The target was a nonstructural protein from an unclassified member of the Microviridae, a family of small bacteriophages, and the sequence used may be just one domain of it.

Target sequence: MAQLLMAYQMRDVRNDVTFDPFFCFSDGEAKRRIRTLLACPQGSNAFCSHPTEFELYRVGSYDRCKVGFDSCVPVSLGVLSDL

Starting nanobody (VHH): EVQLVESGGGLVQPGGSLRLSCAASGFDVIGYITAWFRQAPGKEREFVAESEIFSNPKYGASVVGRFTMSRDDSKNTVYLQMNSLRAEDTAVYYCAARDTILRGGSYDYWGQGTLVTVSS

Computed backbone of the complex, before any changes:
């Protein structure tokens, strides 16, 4: 089975800013990475300081065996505080 | 829990080769920037190499052309192939990782290190 990378973006809903995509093998791994960011004890980043102001989307996939990227209609995975 | 475990260090003669491995658990290496650092006795820790998906690896000036970094995502393992070894390559080599989401952050995860000794 081809290993498909899924692409994710966060969006700052208050400022209407979209961040650069990051890649994971699954929604579960994407959420785990976000939970790690939110657990930062010192408020060292905007995500952990304002987790209700950012939303996570899955936006496409990339088959490492093909040329090109398969975009999709963005699928909301929820506000970061709810992940 | 996140863990990085280095292996493959040892004693080698000048001009020889070694391959270091870094096995990761608790995260998938494909989504992280991974790197090798080294520290010789009495010296500051030195950047050796780093790798990120979709980019060519980057190397420290002292090792470029001699060391090659690679990864095996199916084994969740990162490698450092060290060729044409010199006495000044003697050091403890550390594997490190940082998440790509925050861009420009420091390395948060570190292994225990593996000793490489290059000696006649």
């Amino acid at each position: 089975m081809a290993q498909l990378l899924m692409a994710y973006q966060m969006r700052d809903v208050r400022n209407d800013v979209t961040f650069d995509p990051f890649f994971c093998f699954s929604d579960g791994e994407a959420k785990r990475r976000i939970r790690t960011l939110l657990a930062c004890p010192q408020g060292s980043n905007a995500f952990c300081s304002h987790p209700t102001e950012f939303e996570l989307y899955r936006v496409g996939s990339y088959d490492r065996c093909k040329v090109g990227f398969d975009s999709c209609v963005p699928v909301s995975l929820g506000v970061l505080s709810d992940l | 829990e996140v863990q990085l475990v280095e292996s493959g260090g040892g004693l080698v003669q000048p001009g020889g080769s070694l391959r270091l491995s870094c096995a990761a658990s608790g995260f998938d290496v494909i989504g992280y920037i991974t790197a090798w650092f080294r520290q010789a006795p009495g010296k500051e820790r030195e950047f050796v190499a780093e790798s990120e998906i979709f980019s060519n690896p980057k190397y420290g000036a002292s090792v470029v052309g001699r060391f090659t970094m690679s990864r095996d995502d199916s084994k969740n393992t990162v490698y450092l192939q060290m060729n044409s070894l010199r006495a000044e390559d003697t050091a403890v080599y550390y594997c490190a990782a940082r998440d790509t989401i925050l861009r420009g952050g420091s390395y948060d995860y570190w292994g225990q290190g593996t000793l490489v000794t290059v000696s006649s």

The target's site combined a helical stretch carrying Glu29, Arg32, Arg33 and Leu37 with strand residues such as Leu5, Phe22, Phe23 and Tyr62, and loop residues including Phe25 and Arg64. Numbering runs sequentially along each chain and follows no antibody scheme. All structures and binding effects described here were computed, and none was measured. Mutations always refer to the binder, and each variant was compared with the baseline, the best design up to that point.

With D28T/S106G installed, the nanobody was predicted to be an inferior binder. In CDR1, Asp28 had rested against the target's Phe25 and made a backbone hydrogen bond to its Glu29, despite their like charges. Ser106 in CDR3 had no steady contact. The variant could not be placed reliably, and neither mutation could be blamed individually.

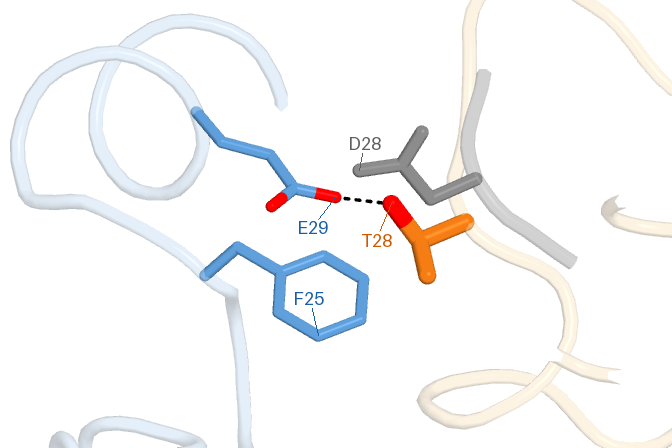
D28T beside target Phe25 and Glu29, with the old side chain gray, the new one orange and target residues blue. Only one of the repeated predictions is pictured each time, with dashes for its possible hydrogen bonds; some don't hold up in repeat predictions, and the text doesn't count them.

Variant F54L behaved as a compromised binder in the model. Phe54 in CDR2 had nestled against the target's Phe23 and Tyr62, whereas the leucine version found no dependable pose. Leucine is hydrophobic too, but probably could not replace a broad ring among aromatic neighbors.

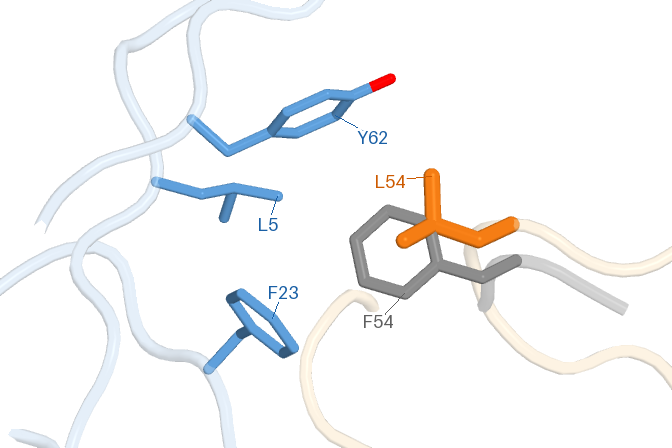
F54L with target Leu5, Phe23 and Tyr62.

Y32F/L102K was predicted to destabilize the complex. The binder's Tyr32 had hydrogen-bonded to target Arg32 and lain against Arg33, while Leu102 in CDR3 touched target Leu37, Asn45 and Phe47. The new pose was uncertain. Removing the hydroxyl or putting a charge on a largely hydrophobic patch could each have done harm.

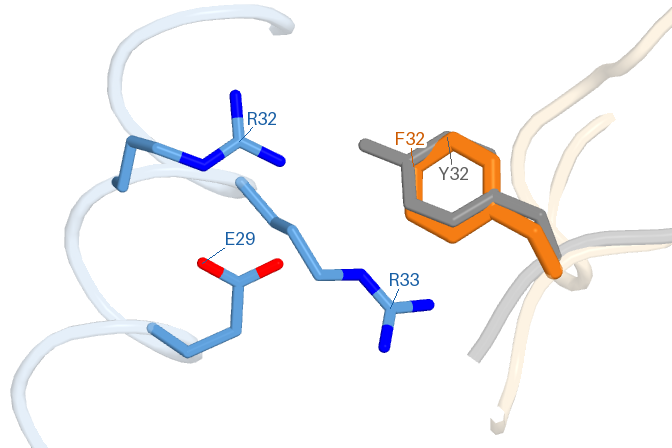
Y32F, overlaid on the earlier design's pose, with target Glu29, Arg32 and Arg33.

The computed binding call for I30V was a gain. In CDR1, valine kept isoleucine's contacts with target Leu5 and Phe25 but gave up Arg64. The binder's Ile53 now reached that arginine, and its Asp28 settled against Glu29. Trimming one methyl group may have let the neighbors fit more closely. This variant became the baseline.

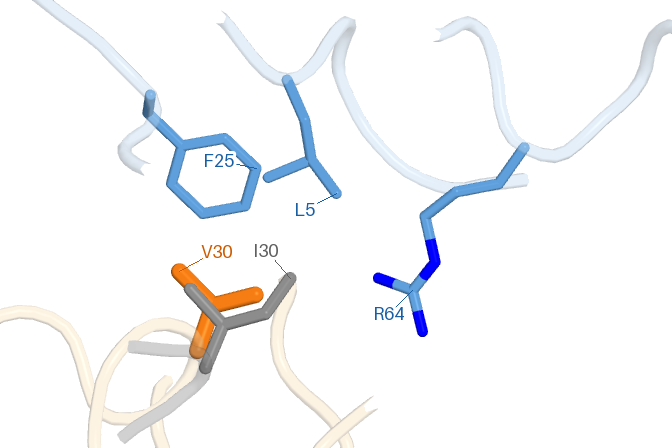
I30V with target Leu5, Phe25 and Arg64.

With D28E installed, predicted binding was about the same. Glutamate preserved aspartate's contacts and added a hydrogen bond to the backbone of target Phe25, which the binder's framework Asp73 now also touched. It still sat near the like charge of Glu29. The extra contacts brought no clear benefit, so Asp28 stayed.

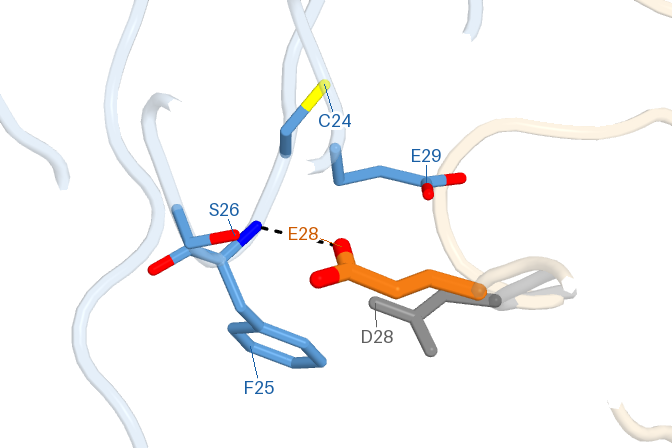
D28E with target Cys24, Phe25, Ser26 and Glu29.

Variant L102F was modelled as a weaker binder. The ring met the same target residues as leucine, Leu37, Asn45 and Phe47, but the binder's Ile53 lost touch with Arg64. The added bulk may have shifted the nanobody without finding anything new to grip.

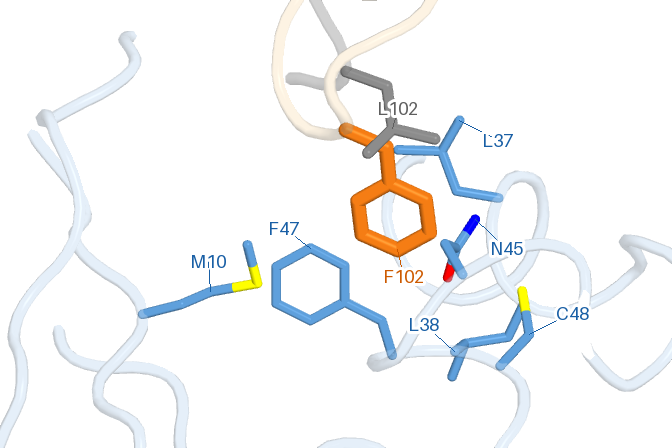
L102F with target Met10, Leu37, Leu38, Asn45, Phe47 and Cys48.

I53L stabilized the computed complex. This CDR2 position kept its contact with target Leu5 and exchanged Arg64 for Phe23. Leucine branches farther from the backbone than isoleucine, which plausibly directed it toward the more hydrophobic partner. The baseline now carried I30V/I53L.

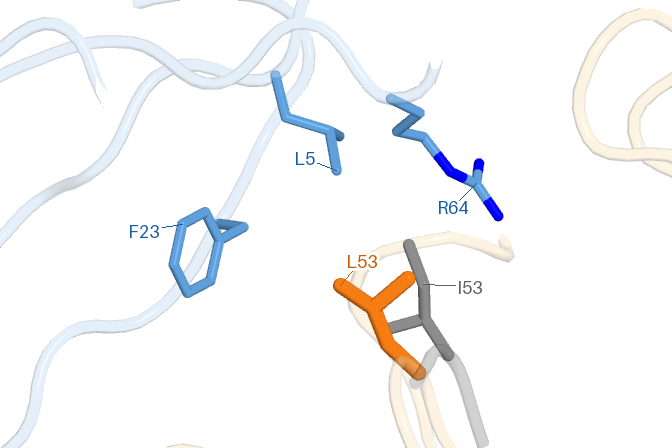
I53L with target Leu5, Phe23 and Arg64.

For Y32R, the predicted call was a large loss. Tyrosine had engaged the target's Arg32 and Arg33, and the variant had no trustworthy pose. Placing a positive charge beside those arginines probably added repulsion to the loss of the ring and hydroxyl.

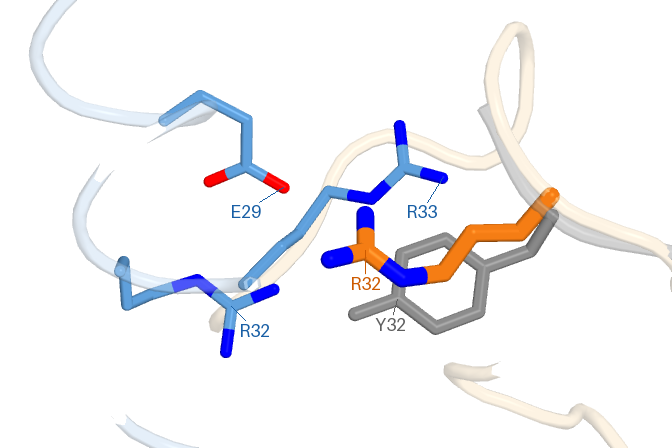
Y32R, overlaid on the earlier design's pose, with target Glu29, Arg32 and Arg33.

With L53D installed, the nanobody was expected to bind far more weakly. Leucine had covered target Leu5 and Phe23, while the aspartate version could not be positioned with confidence. Burying a carboxylate against hydrocarbon costs it its water, a penalty that the nearby Arg64 apparently did not repay.

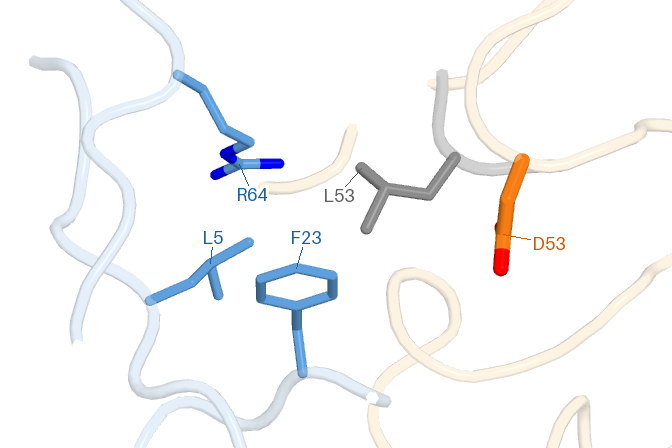
L53D with target Leu5, Phe23 and Arg64.

Variant T100S behaved much like the baseline in the predictions. Serine retained the hydrogen bond from this CDR3 position to target Arg33, suggesting that threonine's methyl group contributed little. The baseline kept Thr100.

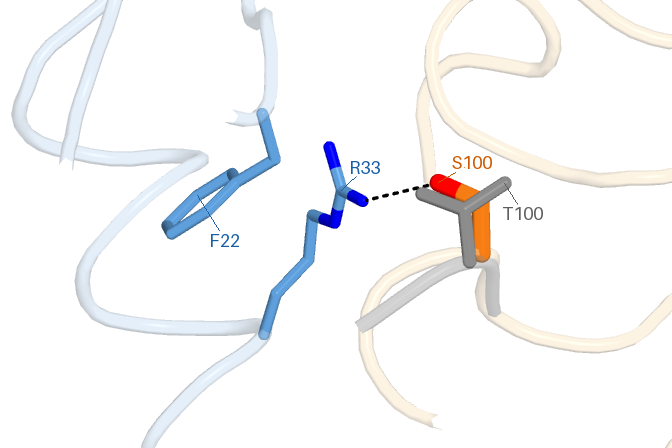
T100S with target Phe22 and Arg33.

R98I/D108A was predicted to stabilize the complex. Neither CDR3 position touched the target steadily, before or after. However, the binder's Ile101 gained contacts with target Met10 and Phe47, while its Leu102 lost Phe47. An indirect reshaping of the loop was a plausible cause, though the mutations were never tested separately. Both joined the baseline.

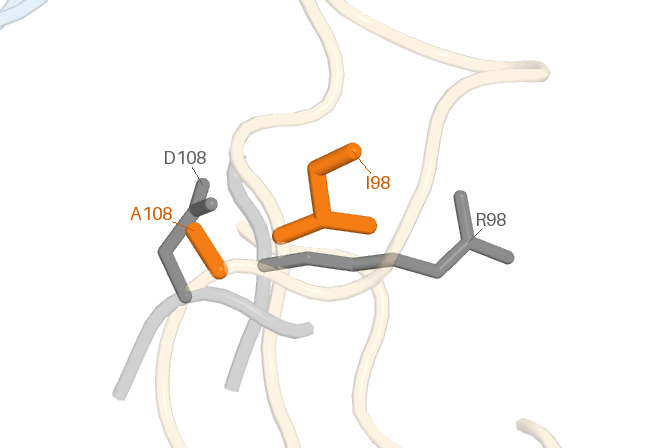
R98I/D108A, with no target residue close enough to be drawn.

The computed call for D28T, now on its own, was a loss. Threonine stayed against target Phe25 and replaced the like-charge pairing with a hydrogen bond to Glu29, which looked attractive locally. Yet the binder's Tyr32 lost its bond to Arg32, and Leu53 came away from Leu5 and Phe23. Those distant losses seemed to outweigh the local relief.

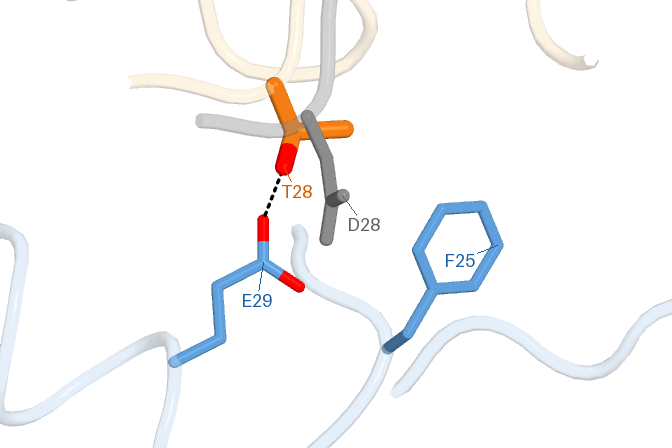
D28T with target Phe25 and Glu29.

With F27W/Y32H installed, the model gave a far inferior binder. In CDR1, Phe27 had only grazed target Glu29 and Arg32, and tryptophan made no lasting contact. Histidine lost tyrosine's bond to Arg32 and merely brushed Arg33. The binder's Leu53 and Ile101 also let go of Leu5 and Met10, respectively. Losing tyrosine was a likely contributor, but the tryptophan's share was unknown.

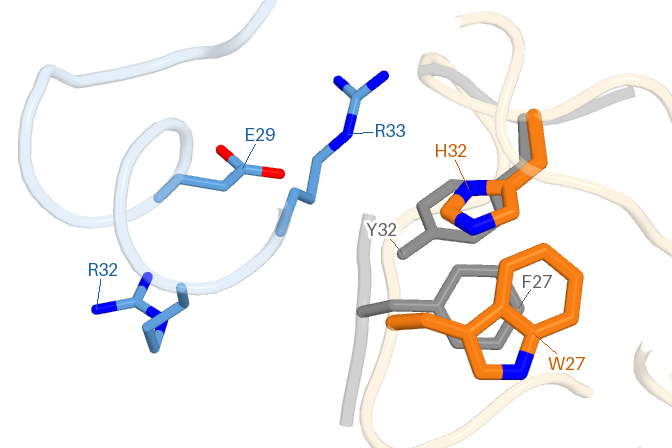
F27W/Y32H with target Glu29, Arg32 and Arg33.

Variant F54M was predicted to be a compromised binder. Methionine still reached target Phe23 and Tyr62, but the binder's Tyr32 no longer lay against Arg33. Taken with F54L, this suggested that a flat, rigid ring seated the nanobody better than a nonaromatic chain.

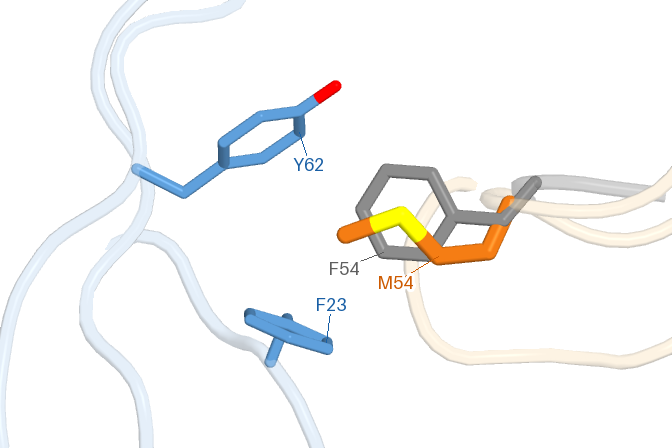
F54M with target Phe23 and Tyr62.

G31K strongly destabilized the modelled complex. Gly31 in CDR1 had approached closely enough for its backbone to hydrogen-bond to target Arg33, and the lysine variant had no credible placement. A long side chain may not have fitted, and its charge would have opposed the arginine.

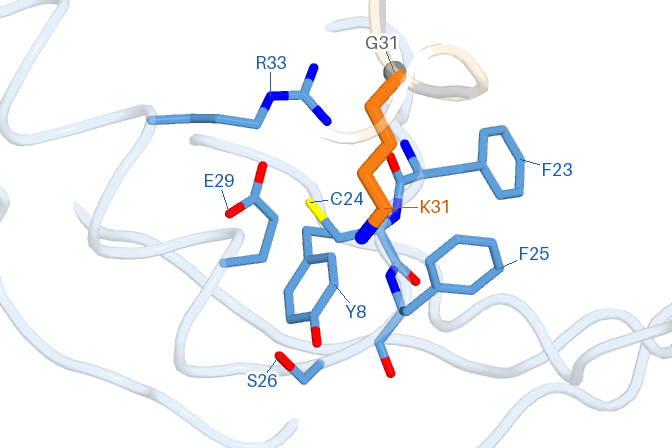
G31K, overlaid on the earlier design's pose, with target Tyr8, Phe23, Cys24, Phe25, Ser26, Glu29 and Arg33.

The predicted call for G31D/L102F was a large loss. Gly31 had bonded to target Arg33 and Leu102 had touched Leu37 and Asn45, but the variant's pose was unresolved. L102F had already been unfavorable alone, so aspartate's effect could not be isolated. Still, with neither charge faring well at position 31, space or backbone flexibility may have been the constraint.

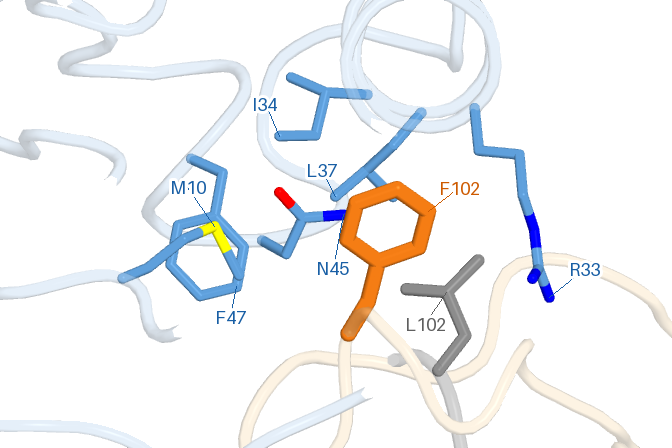
L102F with target Met10, Arg33, Ile34, Leu37, Asn45 and Phe47.

With L53I installed, the nanobody was computed to be a roughly equivalent binder. Isoleucine lost target Phe23 and only skimmed Leu5 and Arg64. The contacts did not explain why this reversal cost so little when I53L had helped earlier, though the baseline had since acquired R98I/D108A. Leu53 was retained.

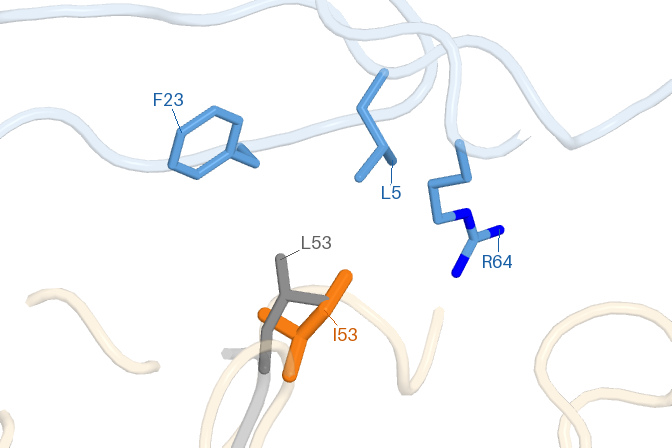
L53I with target Leu5, Phe23 and Arg64.

Variant T100D behaved as an improved binder in the model. The hydrogen bond to target Arg33 became a salt bridge, alongside the one from the binder's Asp99, although Ile101 lost contact with Phe47. Since serine had merely matched threonine, the negative charge was the likely advantage. The mutation was carried forward.

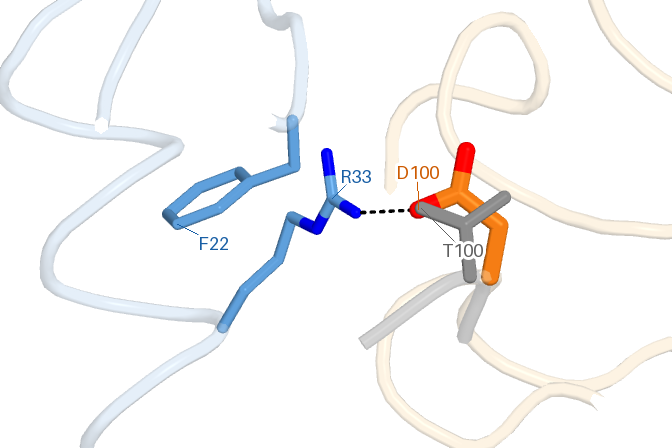
T100D with target Phe22 and Arg33.

The best design overall carried I30V/I53L/R98I/T100D/D108A. It was predicted to bind far better than the starting nanobody, with moderate confidence in its modelled interface.

Final sequence: EVQLVESGGGLVQPGGSLRLSCAASGFDVVGYITAWFRQAPGKEREFVAESELFSNPKYGASVVGRFTMSRDDSKNTVYLQMNSLRAEDTAVYYCAAIDDILRGGSYAYWGQGTLVTVSS

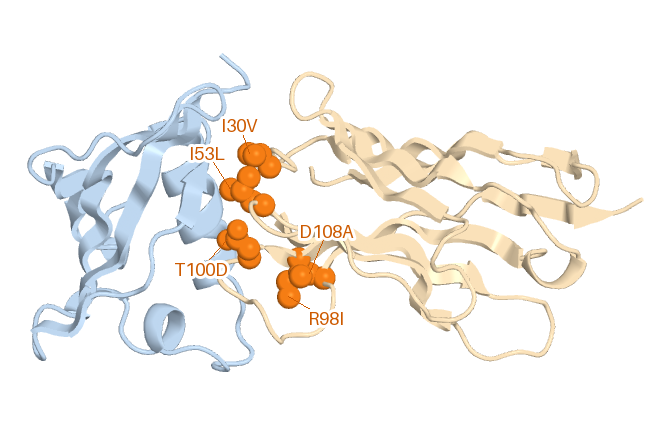
The whole final complex, with the target pale blue, the binder pale orange and side chains that differ from the start as orange spheres.

The predictions favored a binder that met the target's Arg33 with acidic side chains at positions 99 and 100 and the backbone of Gly31, while Tyr32 lay against it and hydrogen-bonded to target Arg32. On the hydrophobic surface around target Leu5, Phe23, Phe25 and Tyr62, they favored a compact valine at binder position 30, leucine or possibly isoleucine at 53, and an aromatic ring at 54. The binder's Ile101 and Leu102 covered the patch around target Leu37, and its Asp73 formed a salt bridge with Arg64, although Asp73, Asp99 and Ile101 were never varied. Either acidic residue suited position 28, and the uncharged pair Ile98 and Ala108 appeared to help indirectly. The changes to avoid, on these predictions, were positive charge beside the target's arginines, replacement of Gly31 or Tyr32, threonine at 28, a carboxylate at 53, loss of the ring at 54 and extra bulk at 102.